Side-chain replacements in a nanobody directed at a bacterial nucleotidyltransferase domain-containing protein

The starting design is a 116-residue nanobody that sits against a bacterial nucleotidyltransferase domain-containing protein, covering a patch of helix, strand and loop mainly with CDR2 and CDR3. All structures and outcomes here express a computational model's view of the interface, and none is a laboratory measurement.

Target sequence: MNNIKNINKYLKSAKHIRTINDLKRFLKDYFKGTDVKIYLFGSRARGDNSIYSDIDLAVKSDEDIKEKISLLTEILEESYLPYKVDIVDLKNNSYLEEIVKKEGIRWI

Starting nanobody: QLQLVESGGGLVQAGGSMRLSCAASGTVSILLMGWHRQAPGKQRELVAKIQDEGTYYDDSVKGRFTISRDNTKNTVYLQMNSLKVEDTAVYYCAAFADTPDDLWYWGQGTQVTVSS

Here is the predicted structure of the unmutated complex.
Amino acid sequence: MNNIKNINKYLKSAKHIRTINDLKRFLKDYFKGTDVKIYLFGSRARGDNSIYSDIDLAVKSDEDIKEKISLLTEILEESYLPYKVDIVDLKNNSYLEEIVKKEGIRWI
Amino acid sequence: QLQLVESGGGLVQAGGSMRLSCAASGTVSILLMGWHRQAPGKQRELVAKIQDEGTYYDDSVKGRFTISRDNTKNTVYLQMNSLKVEDTAVYYCAAFADTPDDLWYWGQGTQVTVSS
């Protein structure tokens, strides 16, 4: 498990996440140096969302990213982003893979 | 700000072909372009989309429709071959822009009517 110093660093970064663009910039930095790909899906990807709709993100990687996703979820819970962000791992999820293939928009 | 202008719609006989064009103008970067359609009494549905990693087609149009993009003109095309009456719809160009809020932009729509 990562030490508390790394968690505190990211929690401070969370205070600068207020918009969707802030979220995209944070995700690019957070996954820097990894093989991670991130796809927007759901109503925002389809274009039938309301202004308050969740942000649904699918994450794809050949590496084990469970701990990085868990930490990311904590960071976003502490952010000022006015939307719920749902993060789902695509690994071994053929149903979601088909959804993302159809409607997904690659963010990262 | 992004504007999308569609062209190329009209009337065609079943089995025929038609090409739709959509020109994007504006100062924002475009992550994805695509085509949706809406038949009378139905919900708008994705037909095809194109982004850097590739293309996607709805099952109902695979093998008949081809989406392509001319990056030098910020223009997306939909080549529609072997048209069927059930392809009759208003076709909308769509773009997902790389803006601060990543908004969808839609064209005005162009009618495609396939007669038997």
């Amino acid at each position: 498990m990562n030490n508390i110093k790394n968690i505190n660093k990211y929690l401070k970064s969370a205070k600068h996440i207020r918009t969707i663009n802030d979220l995209k910039r944070f995700l690019k930095d957070y996954f820097k140096g990894t093989d991670v790909k991130i796809y927007l899906f759901g109503s925002r990807a389809r274009g039938d969302n309301s202004i308050y709709s969740d942000i649904d993100l699918a994450v794809k990687s050949d590496e084990d990213i469970k701990e990085k996703i868990s930490l990311l979820t904590e960071i976003l819970e502490e952010s000022y982003l006015p939307y719920k962000v749902d993060i789902v791992d695509l690994k071994n999820n053929s149903y979601l893979e088909e959804i993302v293939k159809k409607e997904g928009i690659r963010w990262i | 700000q992004l504007q999308l202008v569609e062209s190329g719609g009209g009337l065609v006989q079943a089995g025929g072909s038609m090409r739709l064009s959509c020109a994007a103008s504006g100062t924002v970067s475009i992550l994805l372009m695509g085509w949706h359609r809406q038949a009378p009494g139905k919900q708008r549905e994705l037909v095809a989309k194109i982004q850097d990693e590739g293309t996607y087609y709805d099952d109902s149009v695979k093998g008949r429709f081809t989406i392509s993009r001319d990056n030098t003109k910020n223009t997306v095309y939909l080549q529609m071959n072997s048209l069927k009456v059930e392809d009759t719809a208003v076709y909308y160009c769509a773009a997902f822009a790389d803006t601060p809020d990543d908004l969808w932009y839609w064209g005005q729509g162009t009618q495609v009517t396939v007669s038997s």

Numbering is sequential along each chain and follows no antibody scheme. The nanobody's Leu32, Phe96 and Trp104 gather around target Ile105, while its Lys49 and Gln51 hydrogen-bond to the nearby target backbone. In CDR3, Asp98 and Asp102 form salt bridges with target Lys24. Each candidate is made from, and compared with, the best design so far, called the template.

The first candidate combines D102E and W104L. Binder Asp102 pairs with target Lys24, and Trp104 hydrogen-bonds to the backbone of target Arg44 and Ala45 while lying against Ala45, Arg46, Gly47 and Ile105. Of template and candidate, the better predicted binder is the template, by far. The candidate cannot be placed reliably on the target. Losing the large ring may be responsible, but the two effects cannot be separated.

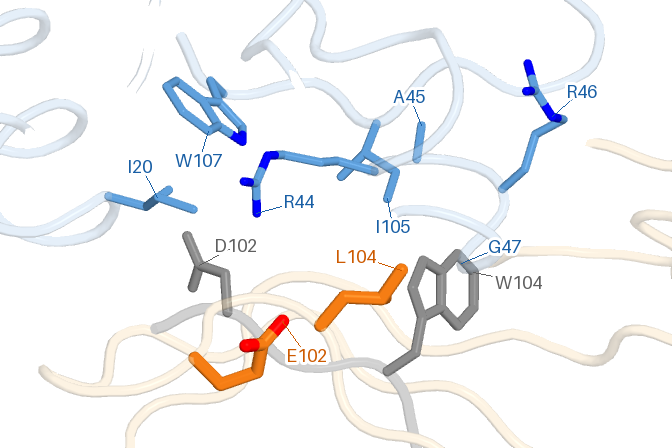
W104L and D102E near target Ile20, Arg44, Ala45 and Ile105, with old side chains gray, new ones orange and target residues blue. Each close-up shows one of several predicted models, with close polar atoms joined by dashes; only those that persist from model to model count as bonds in the text.

D98Q and P100L alter the aspartate paired with target Lys24 and a proline whose backbone bonds to that of target Asn21. They yield a binder predicted to grip about as firmly as the template, which is retained. Gln98 hydrogen-bonds to target Asn21, and Leu100 makes backbone hydrogen bonds with target Thr19, Ile20 and Asn21, perhaps offsetting the lost salt bridge.

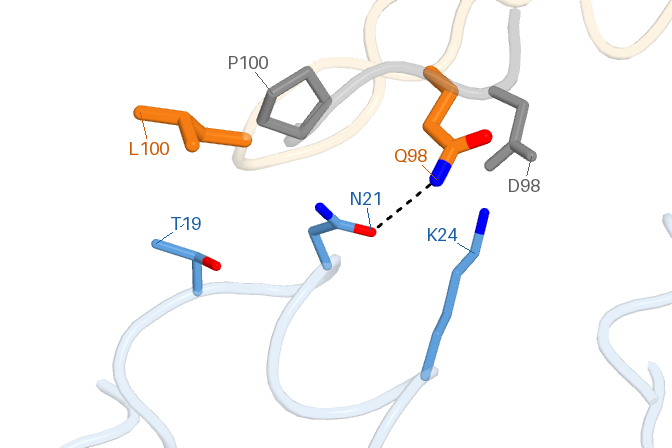
P100L and D98Q beside target Thr19, Asn21 and Lys24.

D102L exchanges the other partner of target Lys24 for leucine. Predicted binding improves greatly, and this candidate becomes the template. Leu102 nestles among target Ile20, Leu40, Ile55 and Trp107, a hydrophobic cluster that probably suits a nonpolar side chain much better than a carboxylate.

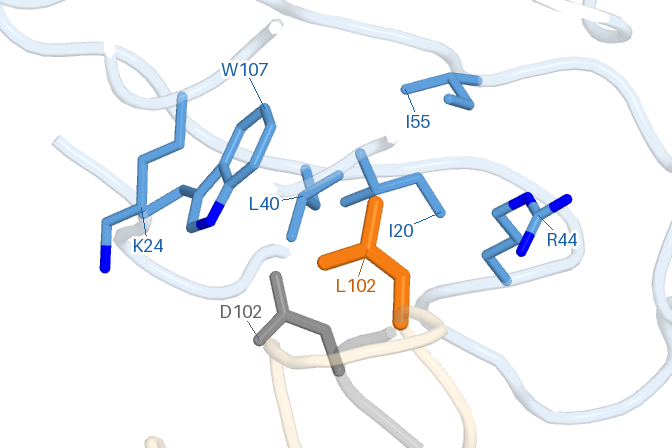
D102L among target Ile20, Lys24, Leu40, Ile55 and Trp107.

L32V and W104Y change two residues touching target Ile105, the tryptophan also bonding to the backbone of target Arg44 and Ala45. The computed call is no real difference, so the template stays. Both new residues still reach Ile105, and Tyr104 keeps the bond to target Ala45, suggesting that similar side chains can do the same work.

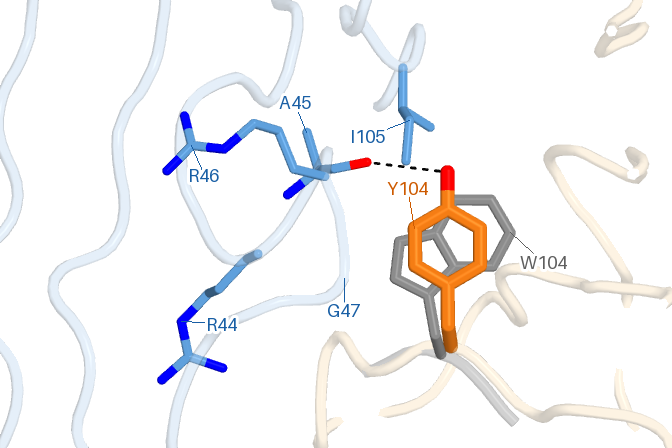
W104Y beside target Arg44, Ala45, Arg46, Gly47 and Ile105.

D98I replaces an aspartate that now pairs with target Lys24 and also touches and hydrogen-bonds to target Trp107. On the model's reading, this is a large loss for binding. Ile98 lies against both residues but makes neither polar interaction, and packing alone seems a poor substitute.

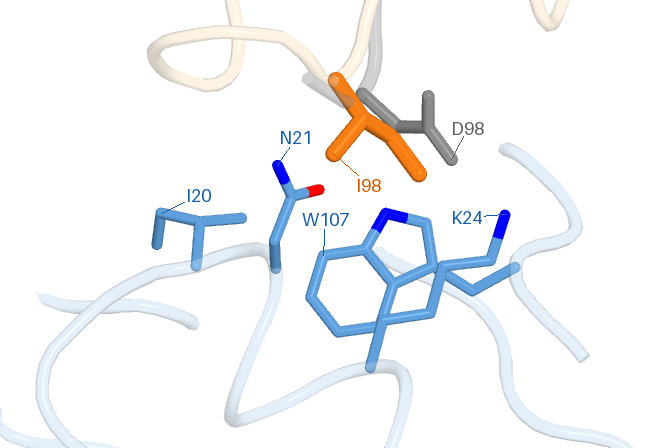
D98I near target Ile20, Asn21, Lys24 and Trp107.

L31I and T99I alter a CDR1 leucine resting on target Ile105 and Trp107 and a CDR3 threonine resting on target Asn21. Between candidate and template, the prediction prefers the candidate, and both replacements are carried forward. Ile31 keeps only target Ile105, whereas Ile99 adds target Ile20. That added hydrophobic contact is a plausible cause, although neither replacement is tested alone.

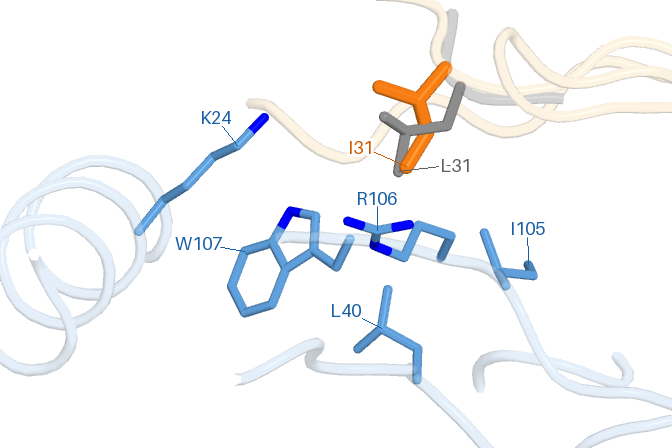
L31I near target Ile105, Arg106 and Trp107.

V28L changes a CDR1 residue with no persistent target contact, and I99L reshapes the side chain against target Ile20 and Asn21. Together they yield a binder expected to grip more firmly, which becomes the template. Leu28 still has no lasting partner and Leu99 keeps the same ones, so the contacts do not explain the gain.

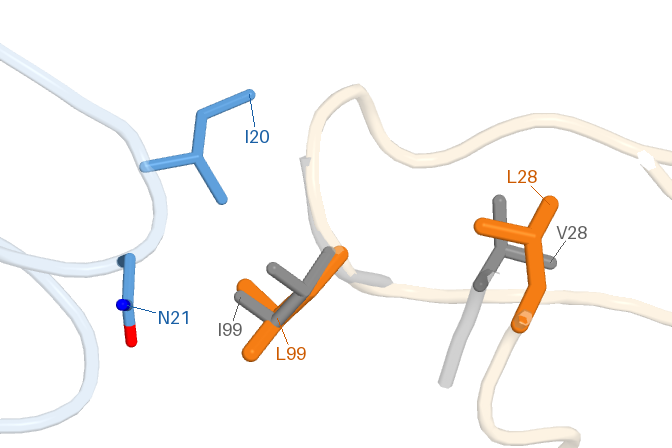
I99L and V28L, shown with target Ile20 and Asn21.

P100L replaces a CDR3 proline that only grazes target Ile20. The modelled consequence is that binding worsens. Leu100 makes no more of that contact, while binder Leu99 loses target Ile20 and binder Tyr56 loses target Lys101 and Lys102. The rigid proline may help shape the loop in this template.

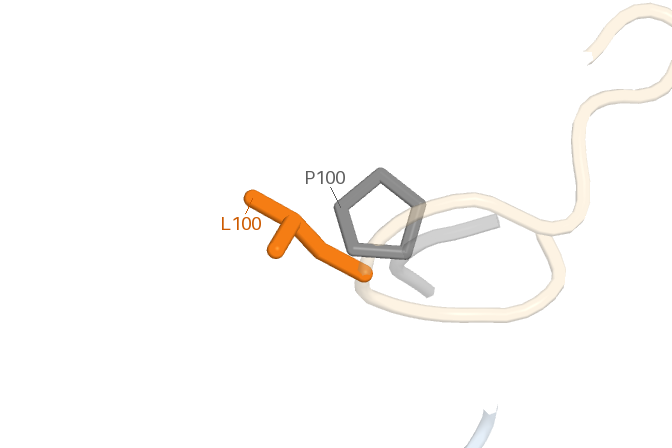
P100L, with no target residue close enough to be drawn.

L99T restores threonine where leucine meets target Ile20 and Asn21. The call is weaker predicted binding. Thr99 retains only target Asn21, which supports the inference that a larger, nonpolar side chain helps here by reaching Ile20.

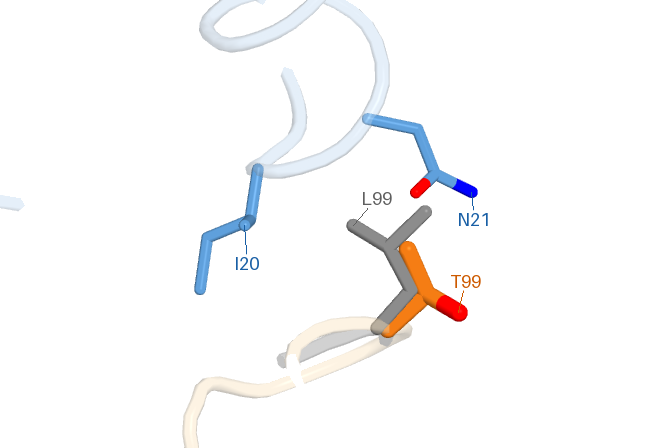
L99T beside target Ile20 and Asn21.

D98Q, now on its own, puts an amide in place of the carboxylate engaging target Lys24 and Trp107. As the model sees it, binding suffers a large loss. Gln98 hydrogen-bonds to target Asn21, Lys24 and Trp107, but the salt bridge is gone and binder Leu99 loses its packing. Neutral hydrogen bonds apparently cannot replace the charge here. The earlier tolerance of glutamine came alongside P100L and in a different loop sequence.

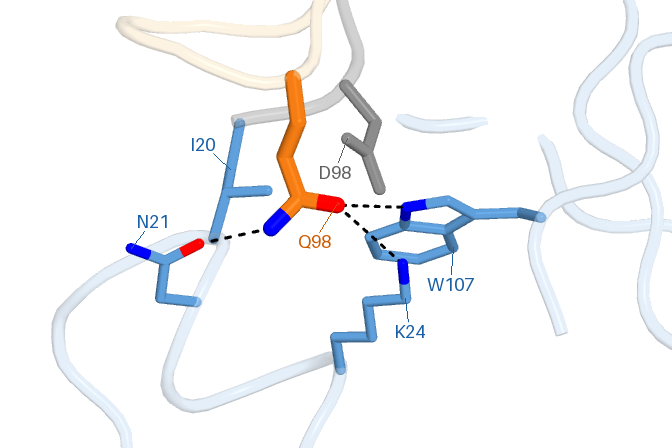
D98Q among target Ile20, Asn21, Lys24 and Trp107.

Y56D and P100K replace a CDR2 tyrosine lying on target Lys101 and Lys102 and the proline skimming target Ile20. Of the two designs, the template is the better predicted binder. Asp56 finds no stable partner despite the nearby lysines, Lys100 remains peripheral, and binder Lys49 loses its bond to the backbone of target Lys102. Lost aromatic packing, a more flexible loop, or both could be responsible.

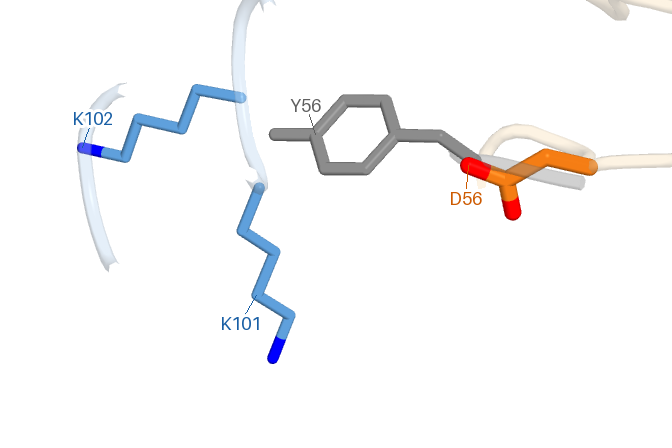
Y56D beside target Lys101 and Lys102.

I31L and E53D alter the isoleucine on target Ile105 and the CDR2 glutamate paired with target Arg106. The resulting binder is computed to hold about as firmly as the template, which stays. Leu31 regains target Trp107 and Asp53 preserves the salt bridge, so both positions appear to accept conservative changes.

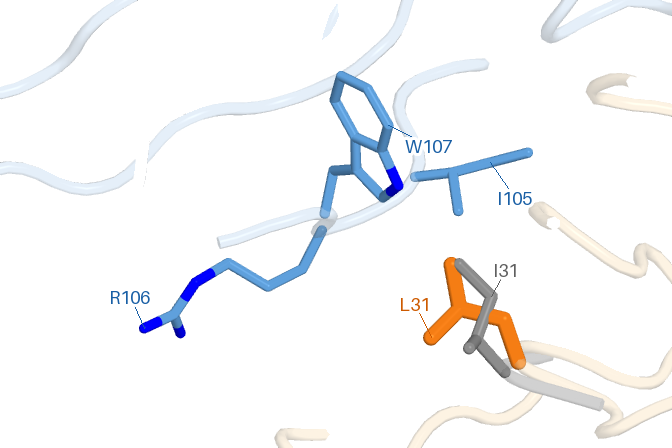
I31L near target Ile105, Arg106 and Trp107.

D98F introduces an aromatic ring where aspartate bonds to target Lys24 and Trp107. In consequence, predicted binding worsens sharply. Phe98 contacts both residues, but its added surface evidently fails to repay the lost salt bridge and hydrogen bond.

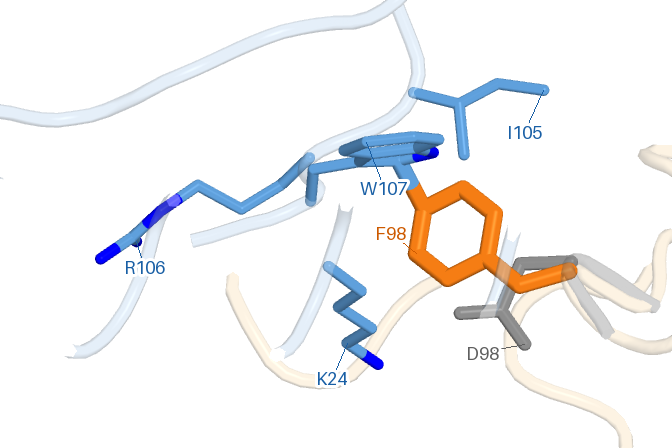
D98F near target Lys24, Ile105, Arg106 and Trp107.

D98I is examined again in the current template, where Asp98 still engages target Lys24 and Trp107. The computed verdict is far worse. Ile98 again offers only packing, and binder Leu102 loses touch with target Leu40. The missing polar interactions remain the likely cause.

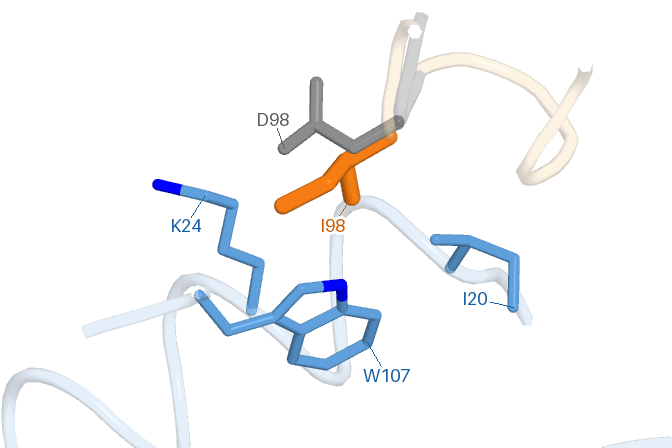
D98I beside target Ile20, Lys24 and Trp107.

Q51W enlarges a CDR2 glutamine that lies along target Ile105 and Arg106 and hydrogen-bonds to the latter's backbone. In the model's view, this is a heavy loss for binding. Trp51 holds no consistent contact, and binder Glu53 no longer packs against target Arg106. The ring is probably too bulky to take glutamine's place along this strand.

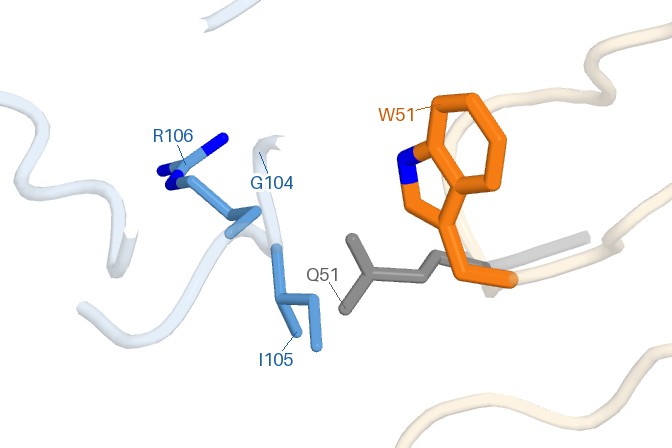
Q51W near target Gly104, Ile105 and Arg106.

L102Y changes the leucine seated among target Ile20, Leu40, Arg44, Ile55 and Trp107. Of the pair, the template is predicted to bind far better. Tyr102 keeps target Ile20 and Trp107 but trades the others for Asn21 and Lys24, and binder Asp98 loses target Trp107. The cluster seems unable to accommodate a longer ring with a polar tip.

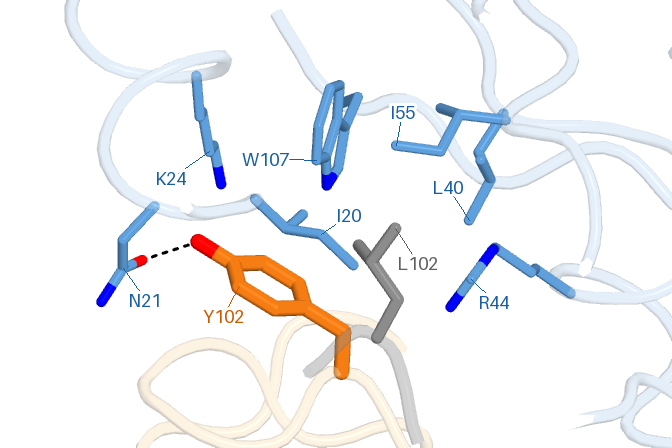
L102Y among target Ile20, Asn21, Lys24, Leu40, Ile55 and Trp107.

E53D and D98E shorten the acid paired with target Arg106 and lengthen the one engaging target Lys24 and Trp107. They yield a binder expected to grip less firmly than the template. Both salt bridges and the hydrogen bond to Trp107 survive, so the contacts offer no clear explanation. Because E53D is tolerated alongside I31L, the longer Glu98 is the likelier cause.

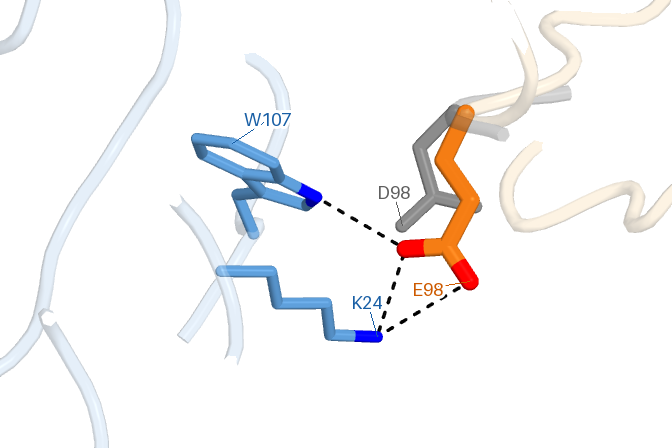
D98E beside target Lys24 and Trp107.

The highest-ranked design of the series carries V28L, L31I, T99L and D102L relative to the start. It is predicted to bind far better than the starting design, and its interface is modelled with confidence.

Final nanobody: QLQLVESGGGLVQAGGSMRLSCAASGTLSIILMGWHRQAPGKQRELVAKIQDEGTYYDDSVKGRFTISRDNTKNTVYLQMNSLKVEDTAVYYCAAFADLPDLLWYWGQGTQVTVSS

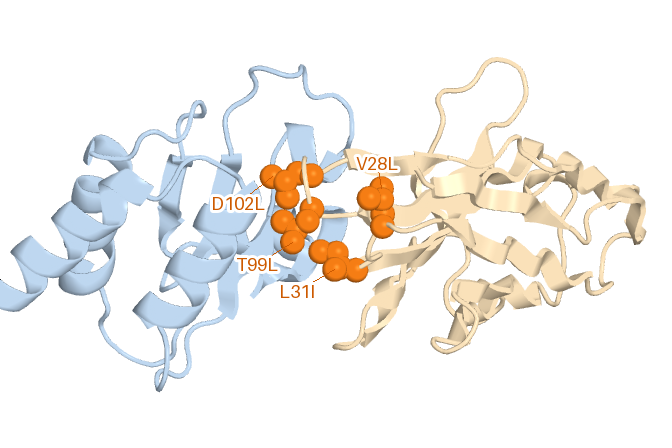
The whole final complex, with the target pale blue, the binder pale orange and side chains that differ from the start as orange spheres.

For this target, the predictions favor a CDR3 that combines aliphatic packing with a well-placed charge. Binder position 102 does best as leucine in the target's Ile20, Leu40, Ile55 and Trp107 cluster, position 99 as a nonpolar residue reaching target Ile20, and position 98 as aspartate engaging target Lys24 and Trp107. Around target Ile105, the favored designs keep aliphatic residues at binder positions 31 and 32, phenylalanine at 96, and tryptophan or tyrosine at 104. In CDR2 they keep Lys49 and Gln51 on the target backbone, an acid at 53 facing target Arg106, and Tyr56 against the target's helical lysines.

The predictions argue against hydrophobic residues at binder position 98 and, in the final loop, against glutamine there or leucine in place of Pro100. They also disfavor an acid or tyrosine at 102, threonine at 99 and tryptophan at 51. Removing the aromatic rings at 56 or 104, or lengthening the acid at 98, looks unfavorable too, although that evidence comes only from paired replacements.